Q: The target is a RelE/ParE family toxin from a type II toxin-antitoxin system, and the binder is a 67-residue minibinder.

Target: MEQSARKIELVFYRTLAGNEPVRDWLAGLPIENRRIVGQDLQRVQYRWSVGMPLVRPMGKGLFEVRTDLPDKTIARVLFCFHDGELYALHGFIKKSPKTPEPDLKLARERKKEVEHG

Starting design: SRFLRERRASEEYLEAMREAIAEARAAGKPIGFLKGIYRHAVDAFKEDDFSDVKTLARQLREIVALQ

Predicted complex (target, then binder):
């Protein structure tokens, strides 16, 4: 039997100090928003290989998942692939259809840390 | 000469990635994420970031092995 139900691990980025900014960001969301974002992150673990529309390529090895929230905002989680796993690098909420460059820059910096660490 | 060697190696990486994607498509496997990786490698190549092309090619091979 093939392992067709293979789940890819989603790892939270950890700072040198041991903080996990994405985990903390999720914990700070209203409980219903946190549940919805968590469901999409779980879907990514099973359906990441399909790509669009769930997983959006953002350039320079970054990918994004977007979650529409009941309050008409959009939660966005940037992640990368490294060593057989997905790393959640940065979570944020913006109404803009375009991911802001500062958020992309932060995720790229964290991606480099993950790839070196 | 180093630049030229790295550029040629990167061109070979890009070609190998295209071949791997074509094989996955022919096998009926999902290729959406692979195409995203390839797109990033093409962009890296355009910026002369040959180290990143090599990294992305390795990642594509790892992903194919997972499928």
């Amino acid at each position: 039997m093939e392992q067709s139900a293979r789940k890819i691990e989603l790892v939270f980025y950890r700072t040198l100090a041991g903080n996990e900014p994405v985990r903390d960001w999720l914990a700070g969301l209203p409980i219903e928003n946190r549940r919805i974002v968590g469901q999409d992150l779980q879907r990514v673990q099973y359906r990441w290989s399909v790509g669009m529309p769930l997983v959006r390529p953002m350039g320079k090895g970054l990918f994004e998942v977007r979650t529409d929230l009941p309050d008409k905002t959009i939660a966005r989680v940037l992640f990368c692939f490294h060593d057989g796993e997905l790393y959640a690098l940065h979570g944020f909420i913006k109404k803009s259809p375009k991911t802001p460059e500062p958020d992309l820059k932060l995720a790229r910096e964290r991606k480099k840390e993950v790839e070196h660490g | 000469s180093r630049f030229l060697r790295e550029r040629r190696a990167s061109e070979e990486y890009l070609e190998a990635m295209r071949e791997a994607i074509a094989e996955a498509r022919a096998a009926g496997k999902p290729i959406g994420f692979l195409k995203g990786i390839y797109r990033h490698a093409v962009d890296a190549f355009k910026e002369d970031d040959f180290s990143d092309v090599k990294t992305l090619a390795r990642q594509l091979r790892e992903i194919v092995a997972l499928q």

How does the binder sit?

A: Its second helix sets Phe33 against the target's Trp48, Ser49, Val55, Phe63 and Phe81, and His40 against the target's Pro57, Gly59, Gly61 and Phe63. Its third helix gathers Gln59, Glu62, Ile63 and Leu66 around the target's Phe81. All structures and outcomes here are computed, with no measurement behind them.

Q: Taking that as the working design, how would the binder substitutions P30I and Q67G change the interaction?

A: They are predicted to weaken it. The binder's loop residue Pro30 rests on the target's Ser49 and Val50, while its terminal Gln67 only grazes the target. The mutant cannot be placed reliably. Losing proline's rigidity may matter, but neither substitution can be singled out.

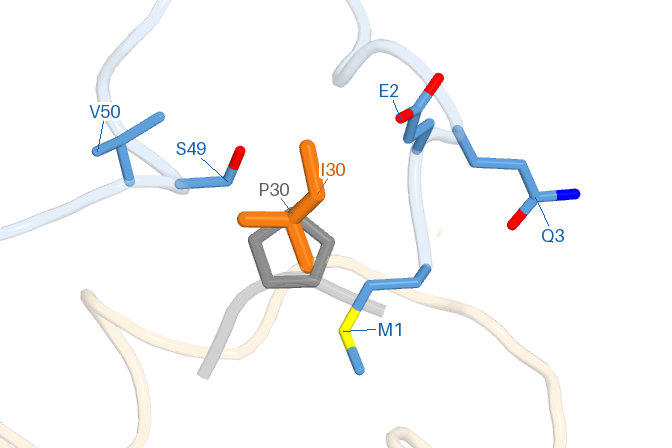
P30I is shown with the old side chain gray, the new one orange, and target residues, including Ser49 and Val50, blue. These views use one predicted model apiece and draw its polar contacts as dashes; a bond that most other predictions lack is treated as absent in the text.

Q: I need a binder at least as good as the working design. Does D52E with Q59F clear that bar?

A: Yes, it is predicted to surpass it, and both substitutions carry forward. The binder's Gln59 touches the target's Phe81 and hydrogen-bonds to its backbone, whereas Phe59 nestles among the target's Trp48, Phe63, Phe81 and Leu86, a nonpolar patch suited to an aromatic ring. The binder's Asp52 has no steady partner, but the longer Glu52 reaches the target's Gly61 backbone and forms a salt bridge with Lys111, despite nearby Glu115. Either could supply the gain. The pose also shifts, taking the binder's Phe33 away from the target's Ser49 and Phe81 toward Arg56 and Pro57.

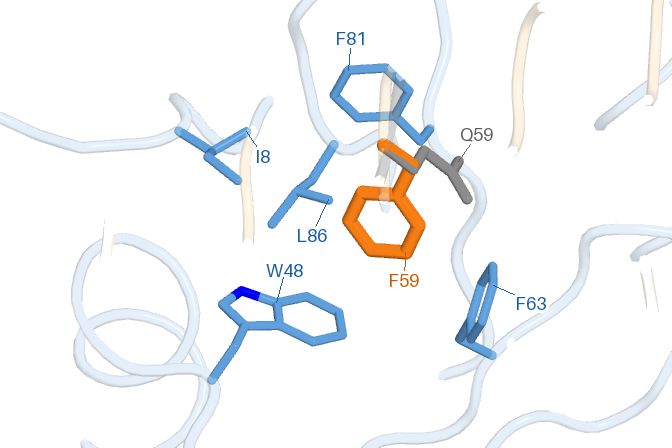
Q59F is shown among target Trp48, Phe63, Phe81 and Leu86, with the old binder laid onto the new pose.

Q: Is E52D with L66M affinity-enhancing, affinity-reducing or neutral?

A: Affinity-reducing, by prediction. The binder's Leu66 lies against the target's Arg6, Ile8, Tyr46 and Trp48, and the mutant has no dependable placement. Methionine may fit there less well, or the shorter Asp52 may miss the target's Lys111.

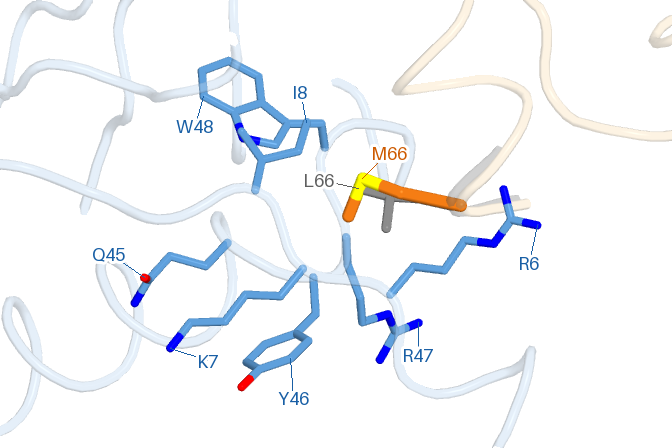
L66M is shown beside target Arg6, Ile8, Tyr46 and Trp48.

Q: Does I31M with F59I improve binding?

A: No, predicted binding worsens. The binder's Ile31 has no steady target contact, so removing its Phe59 ring from the nonpolar patch is the likelier cause. The mutant's position is too uncertain to confirm that.

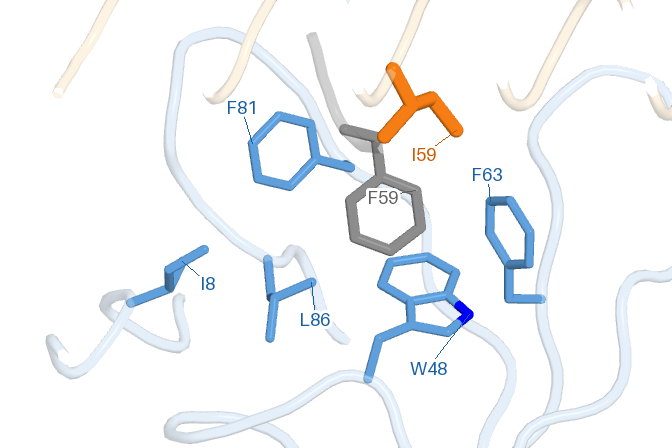
F59I is shown among target Trp48, Phe63, Phe81 and Leu86.

Q: Should H40M be avoided?

A: No, it greatly boosts predicted binding and joins the working design. The binder's His40 now touches the target's Pro57 and Gly59, hydrogen-bonding to the latter's backbone. Met40 gives up that bond, keeps both neighbours and adds the target's Gly61 and Phe63. A rigid histidine ring may fit this stretch of strand awkwardly.

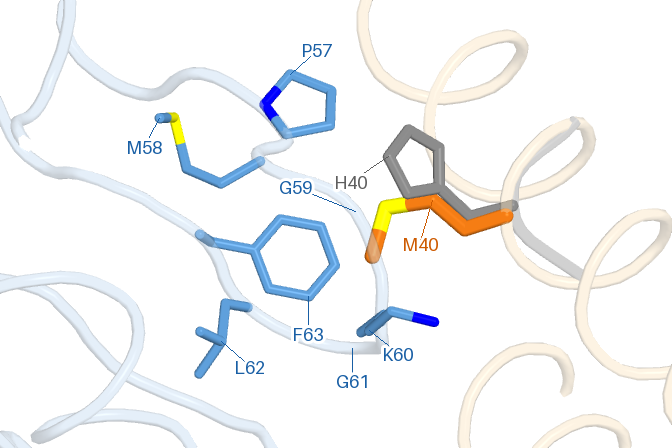
H40M is shown against target Pro57, Gly59, Gly61 and Phe63.

Q: Can the mutant with F59V and I63V out-bind the working design?

A: No, it is predicted to fall far short. The binder's Phe59 and Ile63 both meet the target's Trp48, and shrinking them probably leaves the nonpolar patch poorly covered. No trustworthy pose emerges to separate their effects.

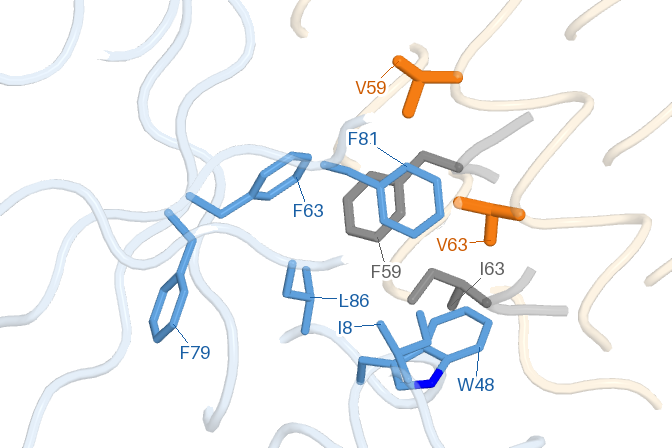
F59V and I63V are shown near target Trp48, Phe63 and Phe81.

Q: How would E52G with E62I change the interaction?

A: It would weaken sharply, according to the prediction. The binder's Gly52 loses the links to the target's Gly61 and Lys111, and glycine also tends to destabilise helices. The binder's Ile62 still touches the target's Ile8 and Phe81 but lacks glutamate's salt bridge to Arg6, which also loses contact with the binder's Ala65. Either substitution could contribute.

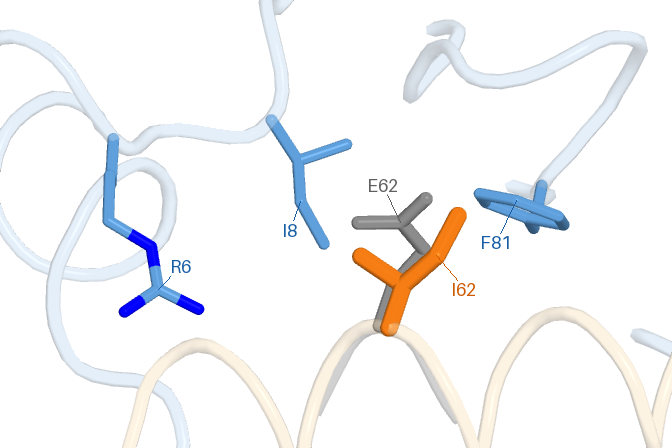
E62I is shown beside target Arg6, Ile8 and Phe81.

Q: Is E62A at least as good as the working design?

A: Yes, it is predicted to be better, and it is kept. The binder's Ala62 retains contact with the target's Ile8 and Phe81 without the salt bridge to Arg6. That bridge appears dispensable, and a small side chain may sit more comfortably here.

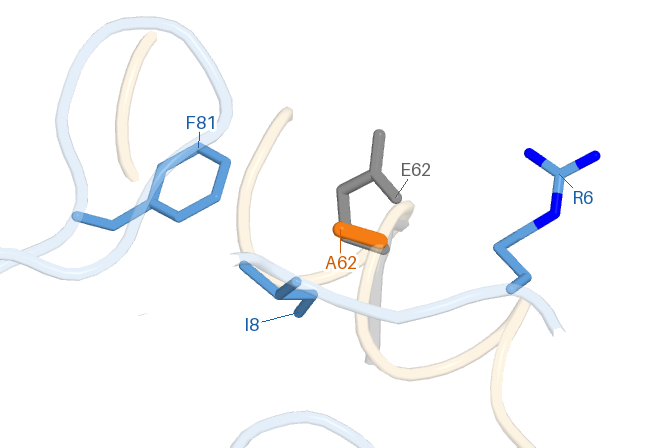
E62A is shown beside target Arg6, Ile8 and Phe81.

Q: How would you categorise F59I alone?

A: As strongly affinity-reducing in the prediction. The binder's Phe59 spans the target's Trp48, Phe63, Phe81 and Leu86, and with isoleucine no reliable complex emerges. Being nonpolar seems insufficient without the broad, flat ring.

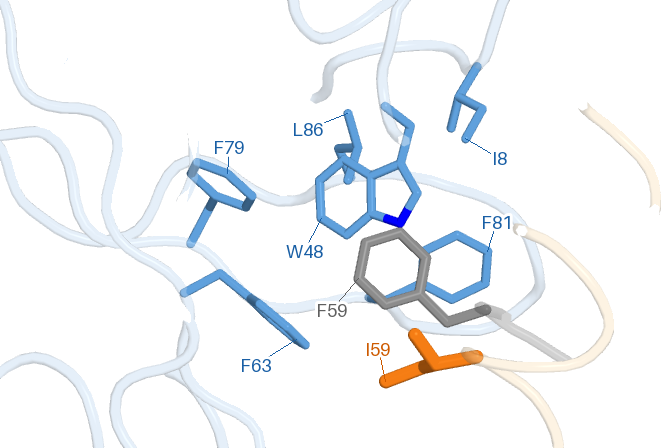
F59I is shown among target Trp48, Phe63, Phe79, Phe81 and Leu86.

Q: Does M40H with R58S improve binding?

A: No, it makes predicted binding much worse. The binder's His40 regains its hydrogen bond to the target's Gly59 and touches Met58, but loses Gly61 and Phe63. Binder position 58 only brushes the target's Phe81 either way. Given the earlier H40M result, histidine is the likelier cause.

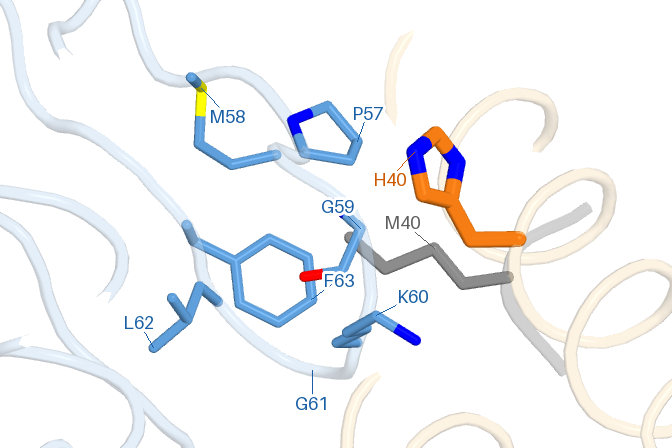
M40H is shown against target Pro57, Met58, Gly59 and Phe63.

Q: Should E47A with F59L be avoided?

A: Yes, predicted binding drops steeply, and the mutant's placement is uncertain. The binder's Glu47 has no steady partner in the working design, so suspicion falls on Leu59, which may not cover the nonpolar patch as phenylalanine does.

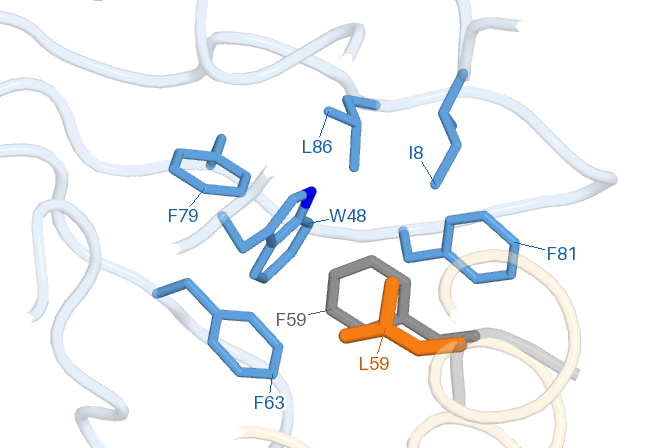
F59L is shown among target Trp48, Phe63, Phe81 and Leu86.

Q: Can F33N with F59I out-bind the working design?

A: No, its predicted binding falls far short, with no credible pose. The binder's Phe33 lies against the target's Trp48, Val55, Pro57 and Phe63, an unpromising setting for polar asparagine. But F59I is very damaging alone, so the cost of F33N is unknown.

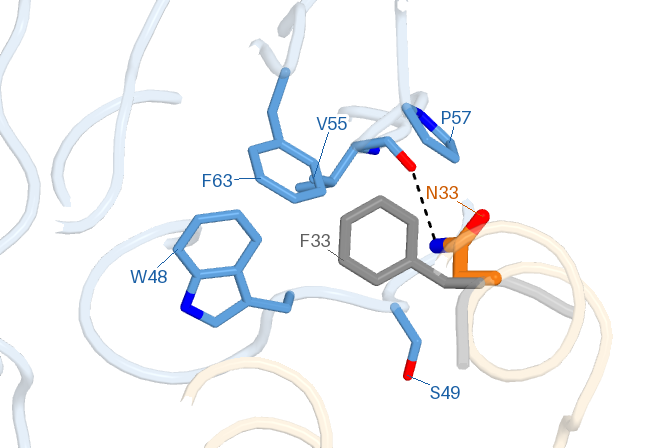
F33N is shown near target Trp48, Val55, Pro57 and Phe63.

Q: What would F33L with F59I do to the interaction?

A: It is predicted to weaken it severely. Leucine keeps binder position 33 nonpolar, yet the complex again cannot be modelled reliably. It fails to rescue F59I, which says little about leucine itself.

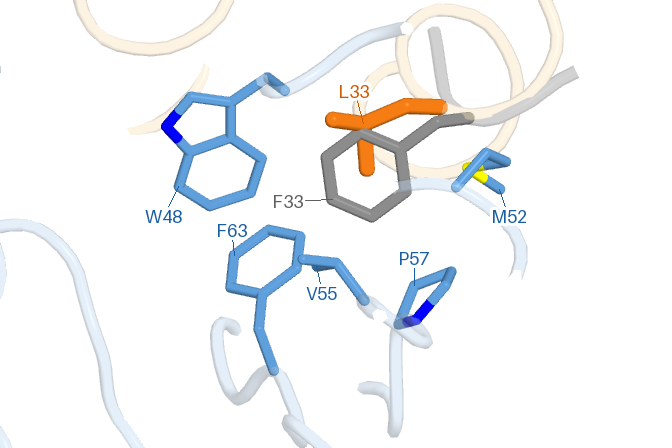
F33L is shown near target Trp48, Met52, Val55, Pro57 and Phe63.

Q: Does G36D with R58E at least match the working design?

A: Yes, it surpasses it in the prediction, and both carry forward. The binder's Gly36 only grazes the target's Pro57, while Asp36 rests against it. Binder position 58 still just skims the target's Phe81. Meanwhile, the binder's Phe33 loses the target's Pro57, and its Glu52 loses the bond to the target's Gly61. Added negative charge or a steadier helix might help, but the contacts do not settle it.

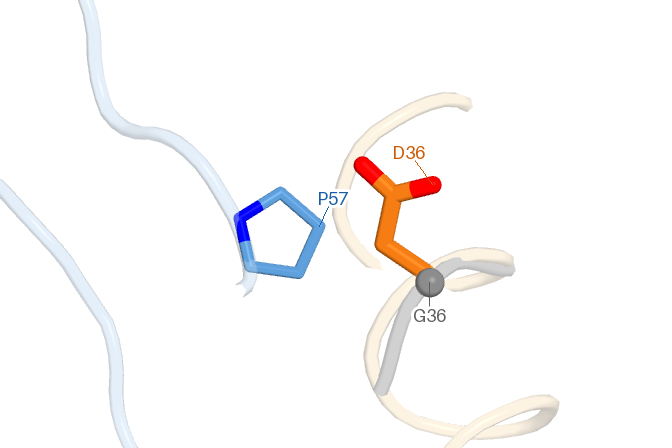
G36D is shown beside target Pro57.

Q: Is F59Y affinity-enhancing, affinity-reducing or neutral?

A: Neutral, by prediction, so the binder keeps Phe59. Tyrosine holds the target's Phe63, Phe81 and Leu86 while trading Trp48 for Ile8. This suggests that the aromatic ring is what matters, and that a hydroxyl is tolerated.

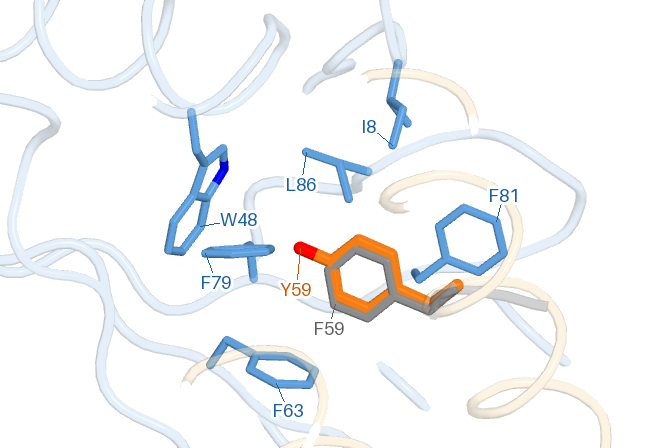
F59Y is shown among target Ile8, Trp48, Phe63, Phe81 and Leu86.

Q: Does M40D with F59Y improve binding?

A: No, it is predicted to be roughly neutral, and neither is kept. The binder's Tyr59 makes the same trade, and its Pro30 leaves the target's Ser49. Of methionine's contacts, Asp40 retains only the target's Gly59. The contacts do not explain the tie, but it suggests that methionine's wider reach is not essential here.

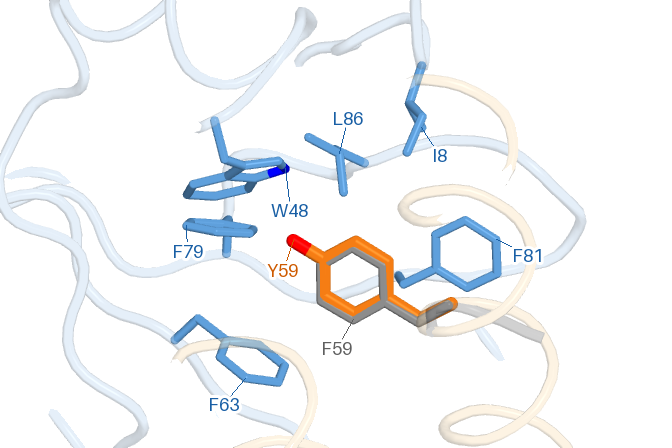
F59Y is shown near target Ile8, Phe63, Phe79 and Phe81.

Q: Should A62M with I63L be avoided?

A: Yes, predicted binding drops. The binder's Met62 adds the target's Gly84 to alanine's contacts, and its Leu63 still meets the target's Trp48. Nearby, the binder's Phe59 gains the target's Ile8, while its Leu66 loses the target's Tyr46. Extra bulk may disturb how the helix sits, though either substitution could be responsible.

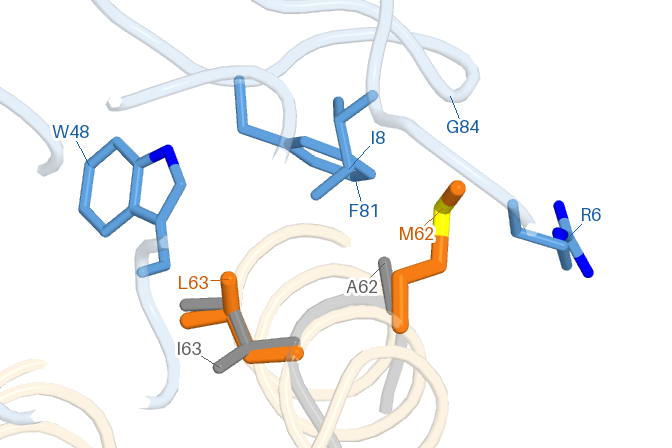
A62M and I63L are shown beside target Ile8, Trp48, Phe81 and Gly84.

Q: Can L66I out-bind the working design?

A: No, it is a predicted tie, so the binder keeps Leu66. Both side chains lie along the target's Arg6, Lys7, Ile8 and Tyr46, and isoleucine also reaches Trp48. This site seems to accept either branched shape.

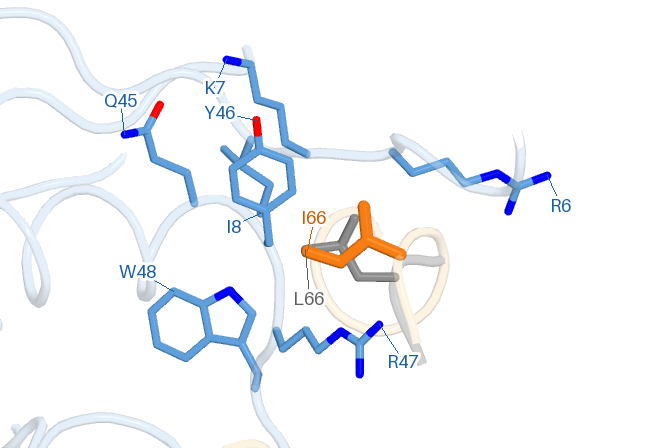
L66I is shown beside target Arg6, Lys7, Ile8, Tyr46 and Trp48.

Q: How would P30D with F33V change the interaction?

A: It is expected to weaken it. The binder's Asp30 keeps proline's contact with the target's Ser49 and adds a hydrogen bond to Val50's backbone, and the binder's Glu52 regains the target's Gly61. However, shrinking binder Phe33 to valine loses the target's Val55 and Phe63, leaving only Trp48. Lost nonpolar contact may outweigh the new bonds, though replacing proline could also cost something.

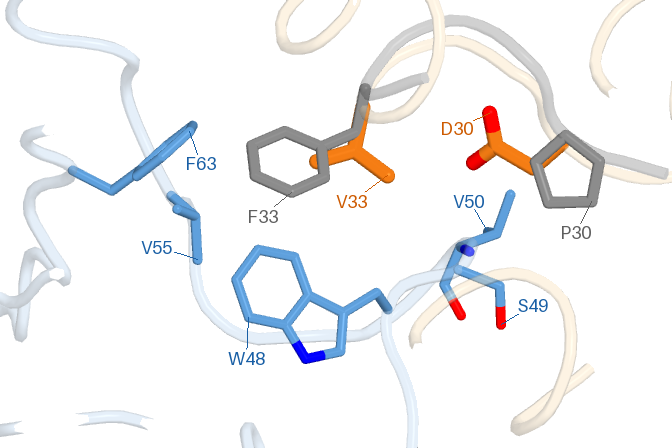
F33V and P30D are shown near target Trp48, Ser49, Val50, Val55 and Phe63.

Q: Which design is best overall?

A: The one carrying G36D, H40M, D52E, R58E, Q59F and E62A. It is predicted to bind far better than the start, with a confidently modelled interface.

Final design: SRFLRERRASEEYLEAMREAIAEARAAGKPIGFLKDIYRMAVDAFKEDDFSEVKTLAEFLRAIVALQ

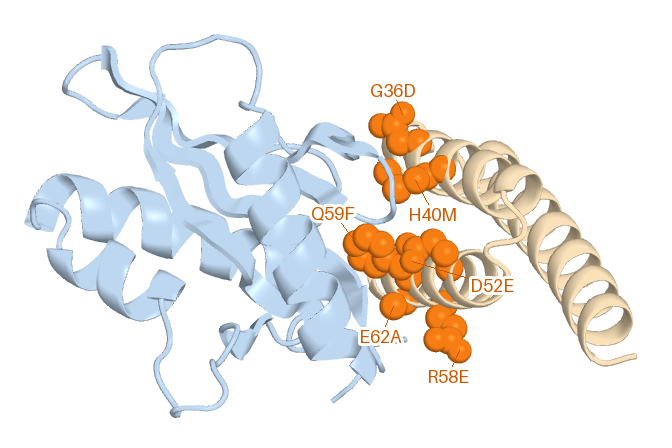
The final complex is shown with the target pale blue, the binder pale orange, and side chains that differ from the start as orange spheres.

Q: What does this target want from a binder?

A: Above all, the predictions favor an aromatic ring, phenylalanine or tyrosine, at binder position 59, against the target's Phe63, Phe81 and Leu86. Around it, the binder's nonpolar Phe33, Ile37, Leu56 and Ile63 cover the target's Trp48 and Phe63. Binder position 62 does well with a small alanine, and 66 with leucine or isoleucine. At 40, methionine is favored over histidine, though aspartate ties when paired with Tyr59. The binder's Glu52, facing the target's Lys111, and its Asp36 and Glu58 are favored too, but each arrives in a pair, so individual credit is uncertain.

The predictions argue against aliphatic side chains at binder position 59 and histidine at 40. Less directly, they argue against shrinking 33 or 52, or enlarging 62. An extra hydrogen bond or salt bridge does not by itself ensure better predicted binding.